Interviewer: The starting design is a 93-residue minibinder, and its target is a gene transfer agent family protein from Pseudomonadota.

Target sequence: MSGSDTSATAVYEDLGGQRRKFQLSVGAIGELERRCNAGIGLILVRLSAHHFYAVDVLEPIRLGLVGGGLTPAEAEALMRFNVFERPLAEHIGLAARIVQASVSGVPEPGKSTTEGTSDPAAPATSPSSIPPAA

Starting design: SHAEEVAELAREFDEANRKVQKALAELREKAPEEVYEHYREKAEGGKEYFDRKLRKLAREGAGDEQLRKGLRLSLKLMRQVYRQIKEELRKAS

Here is the predicted structure of the unmutated complex.
């Protein structure tokens, strides 16, 4: 059995009409940090605070697809068809989950403690479920 | 040969894009403008990407397996765009 099948740091989400695996390999973390010019902890902070550069959103997704098994060219095609033409805000949550999973692992099913996301709040839905527009 | 595969991918992509453009014309008449614009932009971006990578492969030789895999996935994704548009048309009818 080939050996990239660890669920502890993998995120699964539909993209391009198909469920896709996103996982940052060890080498991809280094590439992500170089591309974002920031350590992975700072990248996660920027995503969480909505104070991000475009690469902070786009690169975790692209590199996650590659770590999940796609070739670089396949990942680029998915990004072009399904990500680049949409507001970045639609993808912040996925990017943050991919980065968080690489740092801390993925919570067990049924124990989701997505921070602050379900709490309401004032205009209530501003936070993570309806991200601010660009 | 790799060159023959690439030529076939280009022909198939062109056919898929022609079907998408035909379906987009119908979508424009039957669906909200925002739905139409979403699929138009998706198809336009996908075609621009495919054409750019096809030119890259032509310049550098058809042997680059990773580029060919990307083109194959791009074709699959454009066909999916067609199916998504047809589904939207069914909802509007």
């Amino acid at each position: 059995m080939s050996g990239s099948d660890t669920s502890a740091t993998a995120v699964y989400e539909d993209l391009g009409g198909q469920r896709r695996k996103f996982q940052l390999s060890v080498g991809a973390i280094g590439e992500l940090e170089r591309r974002c010019n920031a350590g992975i902890g700072l990248i996660l902070v920027r995503l969480s605070a909505h104070h991000f550069y475009a690469v902070d959103v786009l690169e975790p997704i692209r590199l996650g697809l590659v770590g999940g098994g796609l070739t670089p060219a396949e990942a680029e095609a998915l990004m072009r068809f399904n990500v680049f033409e949409r507001p970045l805000a639609e993808h912040i949550g996925l990017a943050a989950r991919i980065v968080q999973a690489s740092v801390s692992g993925v919570p067990e099913p049924g124990k989701s403690t997505t921070e602050g996301t379900s709490d309401p709040a004032a205009p209530a839905t501003s936070p993570s479920s309806i991200p601010p527009a660009a | 040969s790799h060159a023959e595969e690439v030529a076939e991918l280009a022909r198939e992509f062109d056919e898929a894009n022609r079907k998408v453009q035909k379906a987009l014309a119908e979508l424009r008449e039957k669906a909200p403008e925002e739905v139409y614009e979403h699929y138009r932009e998706k198809a336009e971006g996908g075609k621009e990407y495919f054409d750019r990578k096809l030119r890259k492969l032509a310049r550098e030789g058809a042997g680059d397996e990773q580029l060919r895999k990307g083109l194959r996935l791009s074709l699959k994704l454009m066909r999916q765009v067609y199916r998504q548009i047809k589904e939207e048309l069914r909802k509007a009818s």

How does the binder sit?

Designer: Its second and third helices lie against a target helix running from Pro72 to Asn82. The binder's Phe13, Lys42, Ser74, Leu77 and Met78 gather around the target's Phe81, while its Tyr49 and Leu73 rest against earlier turns of that helix. All the structures and outcomes here are computed predictions, not measurements.

Interviewer: The first mutant makes two changes to the binder, R52E and D64N. Is binding increased, decreased or unchanged?

Designer: Increased, in the prediction. Arg52, on the second helix, puts a positive charge near the target's Arg80. Glutamate turns that into a salt bridge, although it also sits near the target's negative Glu76. Binder position 64 is in a loop and makes no lasting target contact with either side chain, so the charge reversal is the likelier cause, though it isn't tested alone. This mutant becomes the incumbent, the best design so far and the base for further changes.

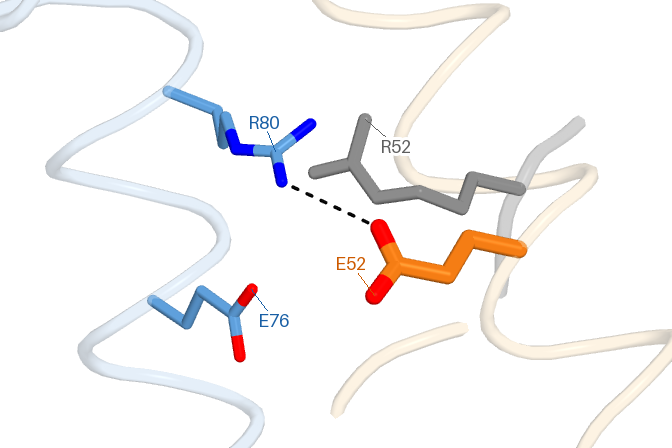
R52E beside target Glu76 and Arg80, with the old side chain in gray, the new one in orange and target residues in blue. In every panel, a dashed line is a polar contact in that particular model; only those that persist from model to model count as bonds in the text.

Interviewer: Is E52K with L73F an improvement or a regression over the incumbent?

Designer: A large predicted regression. The mutant has no reliable placement on the target, so I can only reason from the contacts it puts at risk. Lysine cannot keep the salt bridge to target Arg80. On the binder's third helix, Leu73 fits against target Glu74 and Leu78, where a rigid ring may be too bulky. Either change could be responsible.

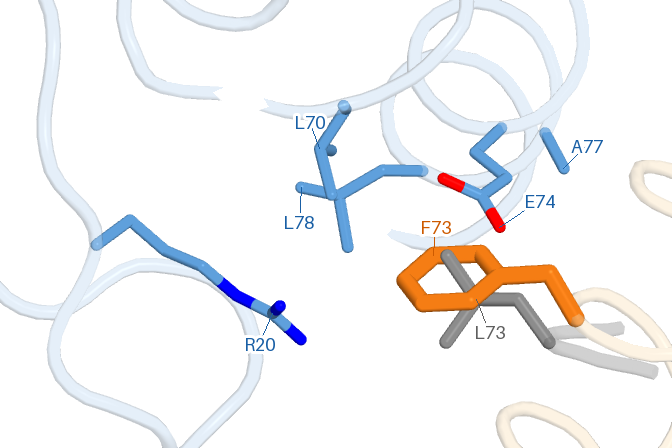
L73F with target Glu74, Ala77 and Leu78.

Interviewer: What is the effect of E41N with G46F?

Designer: Negative, and the predicted loss is large. Both positions are on the binder's second helix. Asparagine removes a negative charge near target Glu85, which looks harmless. Gly46, however, only grazes target Phe81, and a phenyl ring there may hold the helices apart. That remains a guess, since the changes come together and no dependable complex emerges.

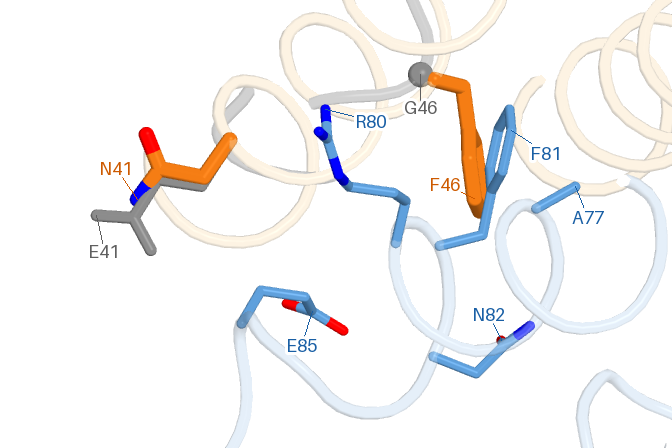
G46F and E41N laid onto the incumbent's pose, with target Arg80, Phe81 and Glu85.

Interviewer: How does the mutant with H38E and L77F bind compared with the incumbent?

Designer: It is predicted to bind far more weakly, with no clear docking position. The binder's His38, on the second helix, lies against target Arg86 and hydrogen-bonds to it. Its Leu77, on the third, nestles among target Ala77, Leu78 and Phe81. Glutamate might seem a good partner for arginine, but it may not reproduce the histidine's fit, or the new phenylalanine may crowd its neighbours.

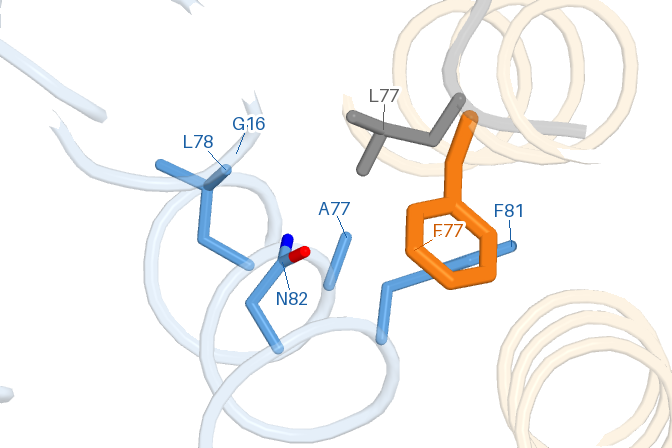
L77F superimposed on the incumbent's pose, with target Ala77, Leu78 and Phe81.

Interviewer: Would you tag E41R with L77E as better, worse or a tie?

Designer: Better, by a wide predicted margin. The binder's Glu77 still lies against target Leu78 and Phe81, and although it gives up the contact with target Ala77, it gains a salt bridge to Arg20 on a target strand. Glutamate can do both jobs because it has a nonpolar stem and a charged tip.

Meanwhile, E41R removes a like-charge pairing with target Glu85, though the arginine only brushes that residue. The hydrogen bond to the backbone of target Gly16 also passes from the binder's Gln80 to its Gln84. Both changes plausibly help, and both are carried forward.

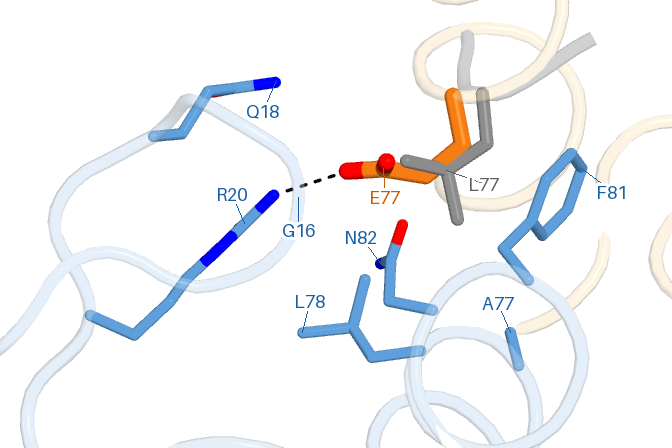
L77E with target Arg20, Leu78, Phe81 and Asn82.

Interviewer: Is K42L deleterious, neutral or advantageous?

Designer: Strongly deleterious to predicted binding. Lys42, on the binder's second helix, lies against target Phe81 and hydrogen-bonds to target Asn82. Leucine offers a greasy surface, but it is branched and has no polar tip. The mutant finds no convincing placement, which suggests that the hydrogen bond, or the reach of a slender side chain, matters here.

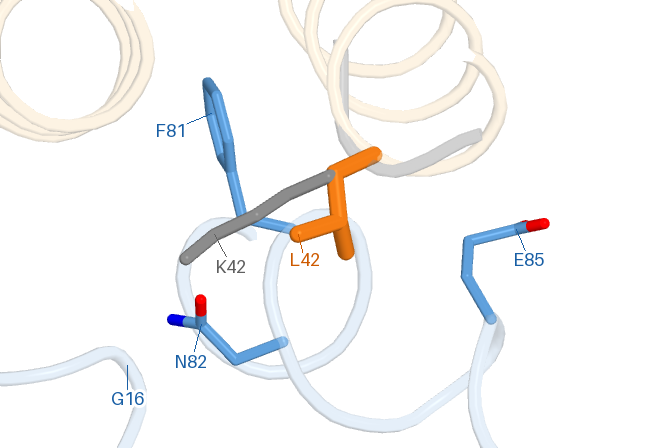
K42L laid onto the incumbent's pose, with target Phe81 and Asn82.

Interviewer: Do Y49V and E77M together increase binding, decrease it or leave it unchanged?

Designer: They are predicted to decrease it sharply. The binder's Tyr49, on the second helix, spreads across target Glu76, Ala77 and Arg80 and hydrogen-bonds to the backbone of target Ala73. Valine is much shorter and has no hydroxyl, while methionine at binder position 77 cannot form the salt bridge to target Arg20. The bound arrangement is uncertain, and I can't divide the blame.

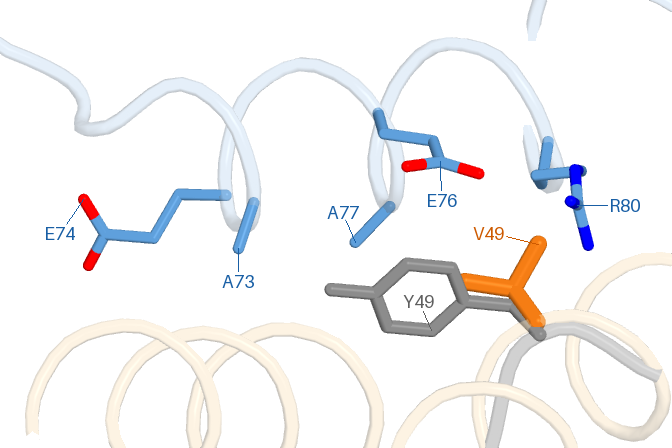
Y49V overlaid on the incumbent's pose, with target Ala73, Glu76, Ala77 and Arg80.

Interviewer: Is L73K alone an improvement or a regression?

Designer: A severe regression, as modelled, leaving no trustworthy complex. Lysine might be expected to pair with target Glu74, but the binder's Leu73 makes a packing contact there and with target Leu78. I infer that a compact hydrophobic side chain suits this spot better than a complementary charge does.

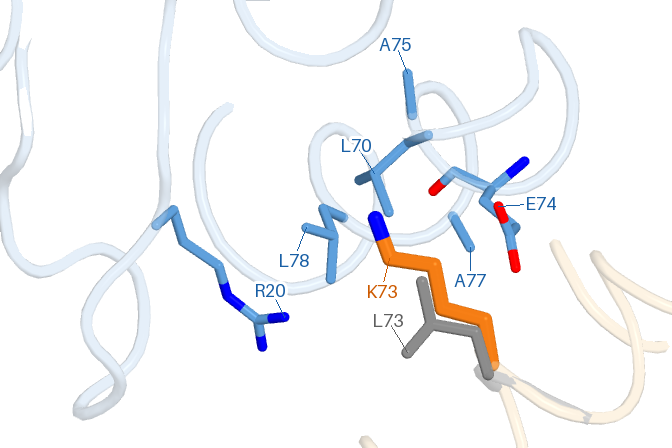
L73K laid onto the incumbent's pose, with target Arg20, Glu74 and Leu78.

Interviewer: What is your a verdict on L67Y with L73N?

Designer: Negative, with a steep fall in predicted binding. The binder's Leu67, on the third helix, only skims target Ala73, and tyrosine adds bulk there. Asparagine at binder position 73 is close to leucine in size but polar, so it probably makes a poor neighbour for target Leu78. Without a settled structure, neither explanation is secure.

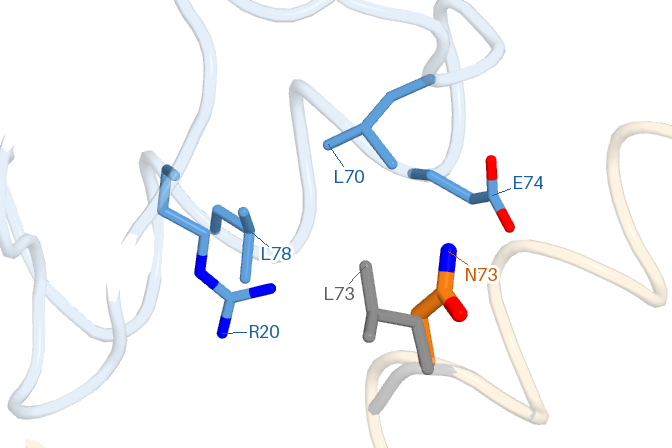
L73N superimposed on the incumbent's pose, with target Leu70, Glu74 and Leu78.

Interviewer: Describe how the mutant with Y49N and L73F compares with the incumbent.

Designer: It is expected to bind far more weakly, and its position on the target is unresolved. Asparagine can hydrogen-bond, but it lacks the broad ring that covers target Glu76, Ala77 and Arg80. Phenylalanine again replaces the leucine beside target Leu78. Both mutants containing L73F fare badly, but each carries another change that could account for the loss.

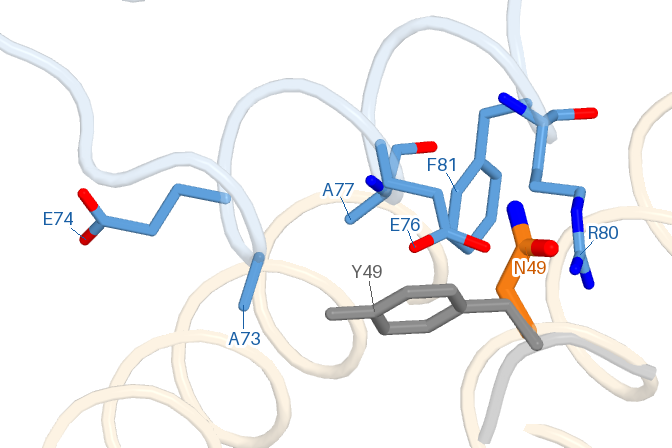
Y49N overlaid on the incumbent's pose, with target Ala73, Glu76, Ala77 and Arg80.

Interviewer: Better, worse or a tie for Y49I with L67K?

Designer: Much worse, by prediction. Isoleucine keeps binder position 49 hydrophobic but has neither tyrosine's flat face nor its hydroxyl. Lysine adds a charge where the binder's Leu67 had only glancing contact with target Ala73. No reliable complex is available to inspect, though the tyrosine has more contacts to lose.

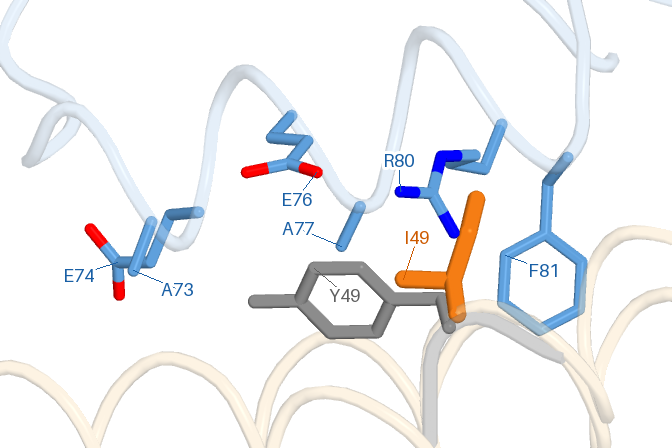
Y49I laid onto the incumbent's pose, with target Ala73, Glu76, Ala77 and Arg80.

Interviewer: Is Y49G by itself advantageous, neutral or deleterious?

Designer: Highly deleterious in the prediction, with no well-defined binding position. Glycine removes the whole side chain, along with its packing on the target helix and its bond to the backbone of target Ala73. It may also loosen the binder's own helix. This single change supports the reading that losing Tyr49 contributes to the valine, asparagine and isoleucine results.

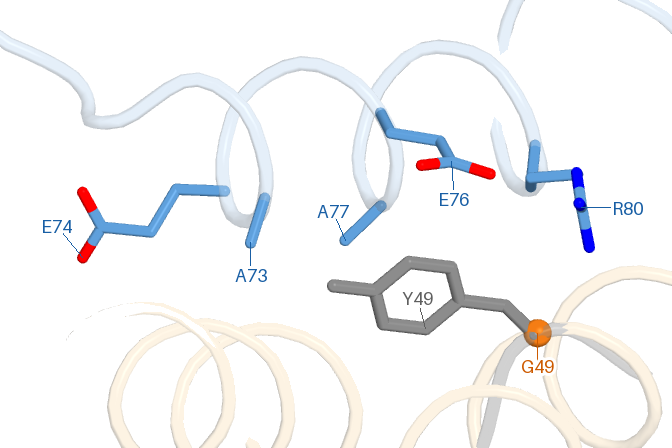
Y49G superimposed on the incumbent's pose, with target Ala73, Glu76, Ala77 and Arg80.

Interviewer: With K42Q and E48R, is binding increased, decreased or unchanged?

Designer: About unchanged, as computed, so the incumbent stays. The binder's Gln42 does what lysine does, resting on target Phe81 and hydrogen-bonding to target Asn82. Set beside the leucine result, that suggests a long side chain with a polar end is enough, without a positive charge. Position 48, on the same binder helix, hardly reaches target Arg80 with either charge. A new contact between binder Gln80 and target Gln18 brings no evident net gain.

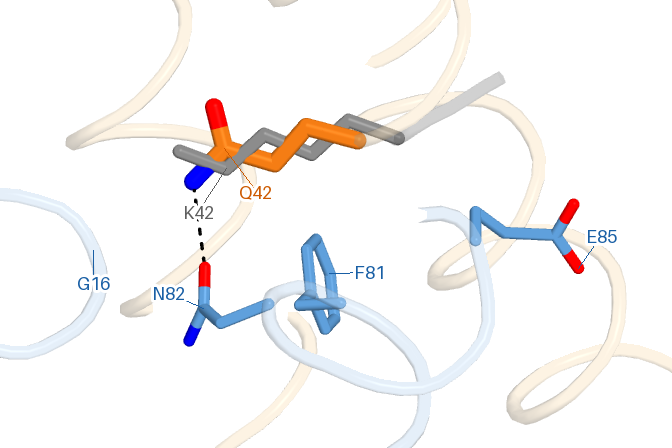
K42Q with target Phe81 and Asn82.

Interviewer: Is K42S with G45D an improvement or a regression?

Designer: A major predicted regression. Serine is polar, but probably too short to span target Phe81 and Asn82. The binder's Gly45, a turn along the second helix, lightly touches target Arg80. Aspartate could in principle pair with that arginine, but there may be no room for it. The mutant cannot be placed with confidence, so either change may be at fault.

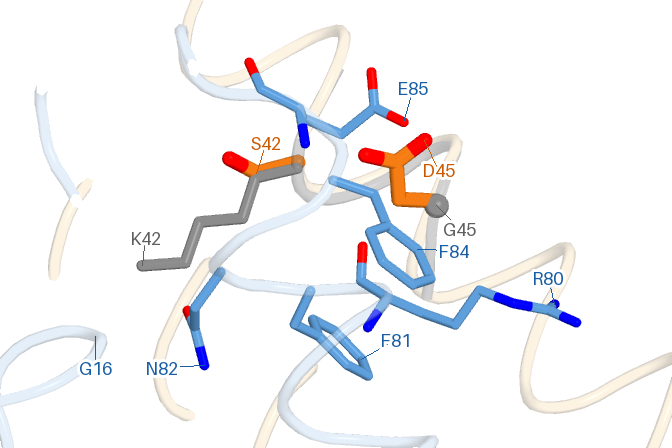
K42S and G45D overlaid on the incumbent's pose, with target Arg80, Phe81, Asn82 and Glu85.

Interviewer: What does K53L do to binding?

Designer: Positive, according to the prediction, and this mutant becomes the incumbent. The binder's Lys53, on the second helix, has a salt bridge with target Glu76, whereas leucine merely grazes target Ala73. Those contacts alone don't explain the gain. Nearby, however, binder Tyr49 now packs against target Ala73, and binder Glu52 is no longer close to target Glu76. Binder Phe13 also regains its contact with target Phe81. The benefit may come from a small resettling of the interface.

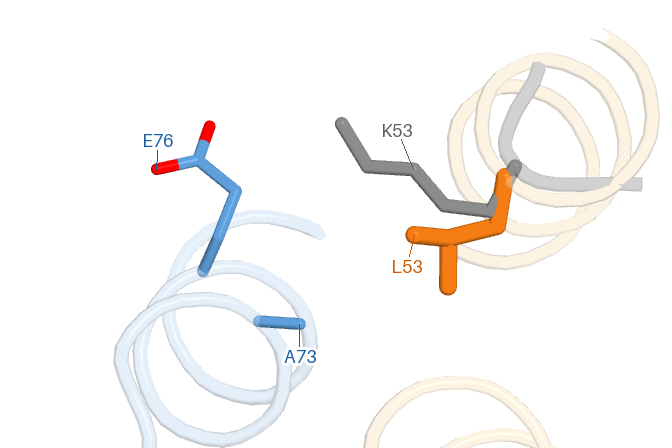
K53L with target Ala73 and Glu76.

Interviewer: How does the mutant with E77S and Q84H bind, relative to this incumbent?

Designer: Far more weakly, the prediction says, and without a dependable placement. In the incumbent, the binder's Glu77 bridges to target Arg20, lies against target Leu78 and Phe81, and also hydrogen-bonds to target Asn82. Serine lacks the charge and length for all that. Further along the third helix, histidine may not preserve Gln84's bond to the backbone of target Gly16. The two effects can't be separated.

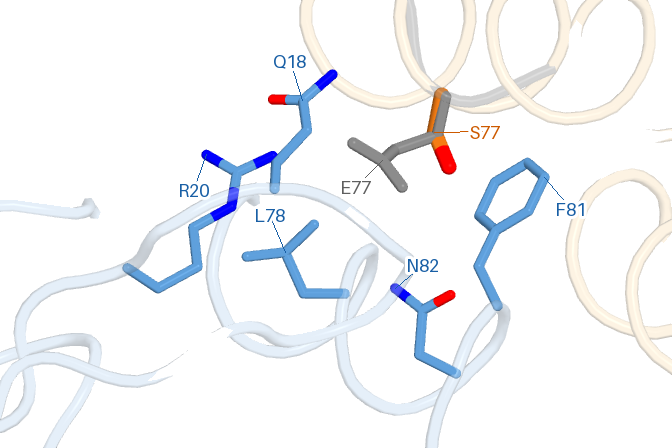
E77S laid onto the incumbent's pose, with target Arg20, Leu78, Phe81 and Asn82.

Interviewer: Which design ranks best overall?

Designer: The one carrying E41R, R52E, K53L, D64N and L77E. It is predicted to bind far better than the start, and its interface is modelled with confidence.

Final design: SHAEEVAELAREFDEANRKVQKALAELREKAPEEVYEHYRRKAEGGKEYFDELLRKLAREGAGNEQLRKGLRLSLKEMRQVYRQIKEELRKAS

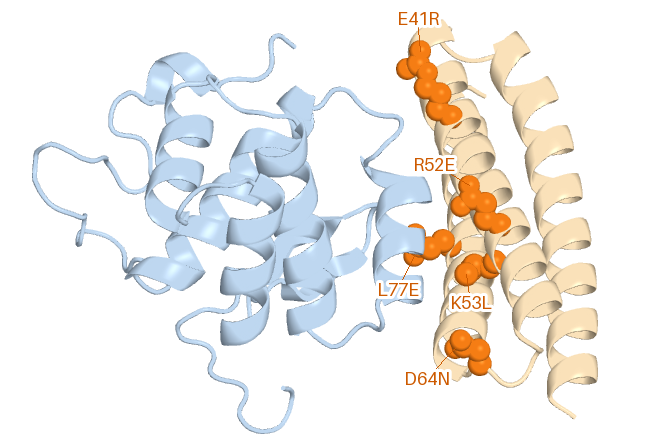
The whole final complex, with the target in pale blue, the binder in pale orange and the side chains that differ from the start as orange spheres.

Interviewer: So what does this target want from a binder?

Designer: The predictions favor close packing along the target helix, with polar tips that reach specific partners. On the binder, that means tyrosine at 49, leucine at 73, and a long hydrogen-bonding side chain at 42, either lysine or glutamine. The binder's Phe13, Met78 and Val81 help surround target Phe81, while its His38 and Gln84 bond to target loops, though none of these is tested alone.

They also favor glutamates at binder positions 52 and 77, facing target Arg80 and Arg20, and arginine over glutamate at 41, with the caveat that each arrives in a paired change. At binder position 53, leucine outranks a salt-bridging lysine, so not every charge pair is worth keeping.

They argue against shrinking the binder's Tyr49, putting a charge at 73 or removing the polar tip at 42. More tentatively, they discourage filling the space at its Gly45 and Gly46, or giving up the glutamates that meet the target's arginines.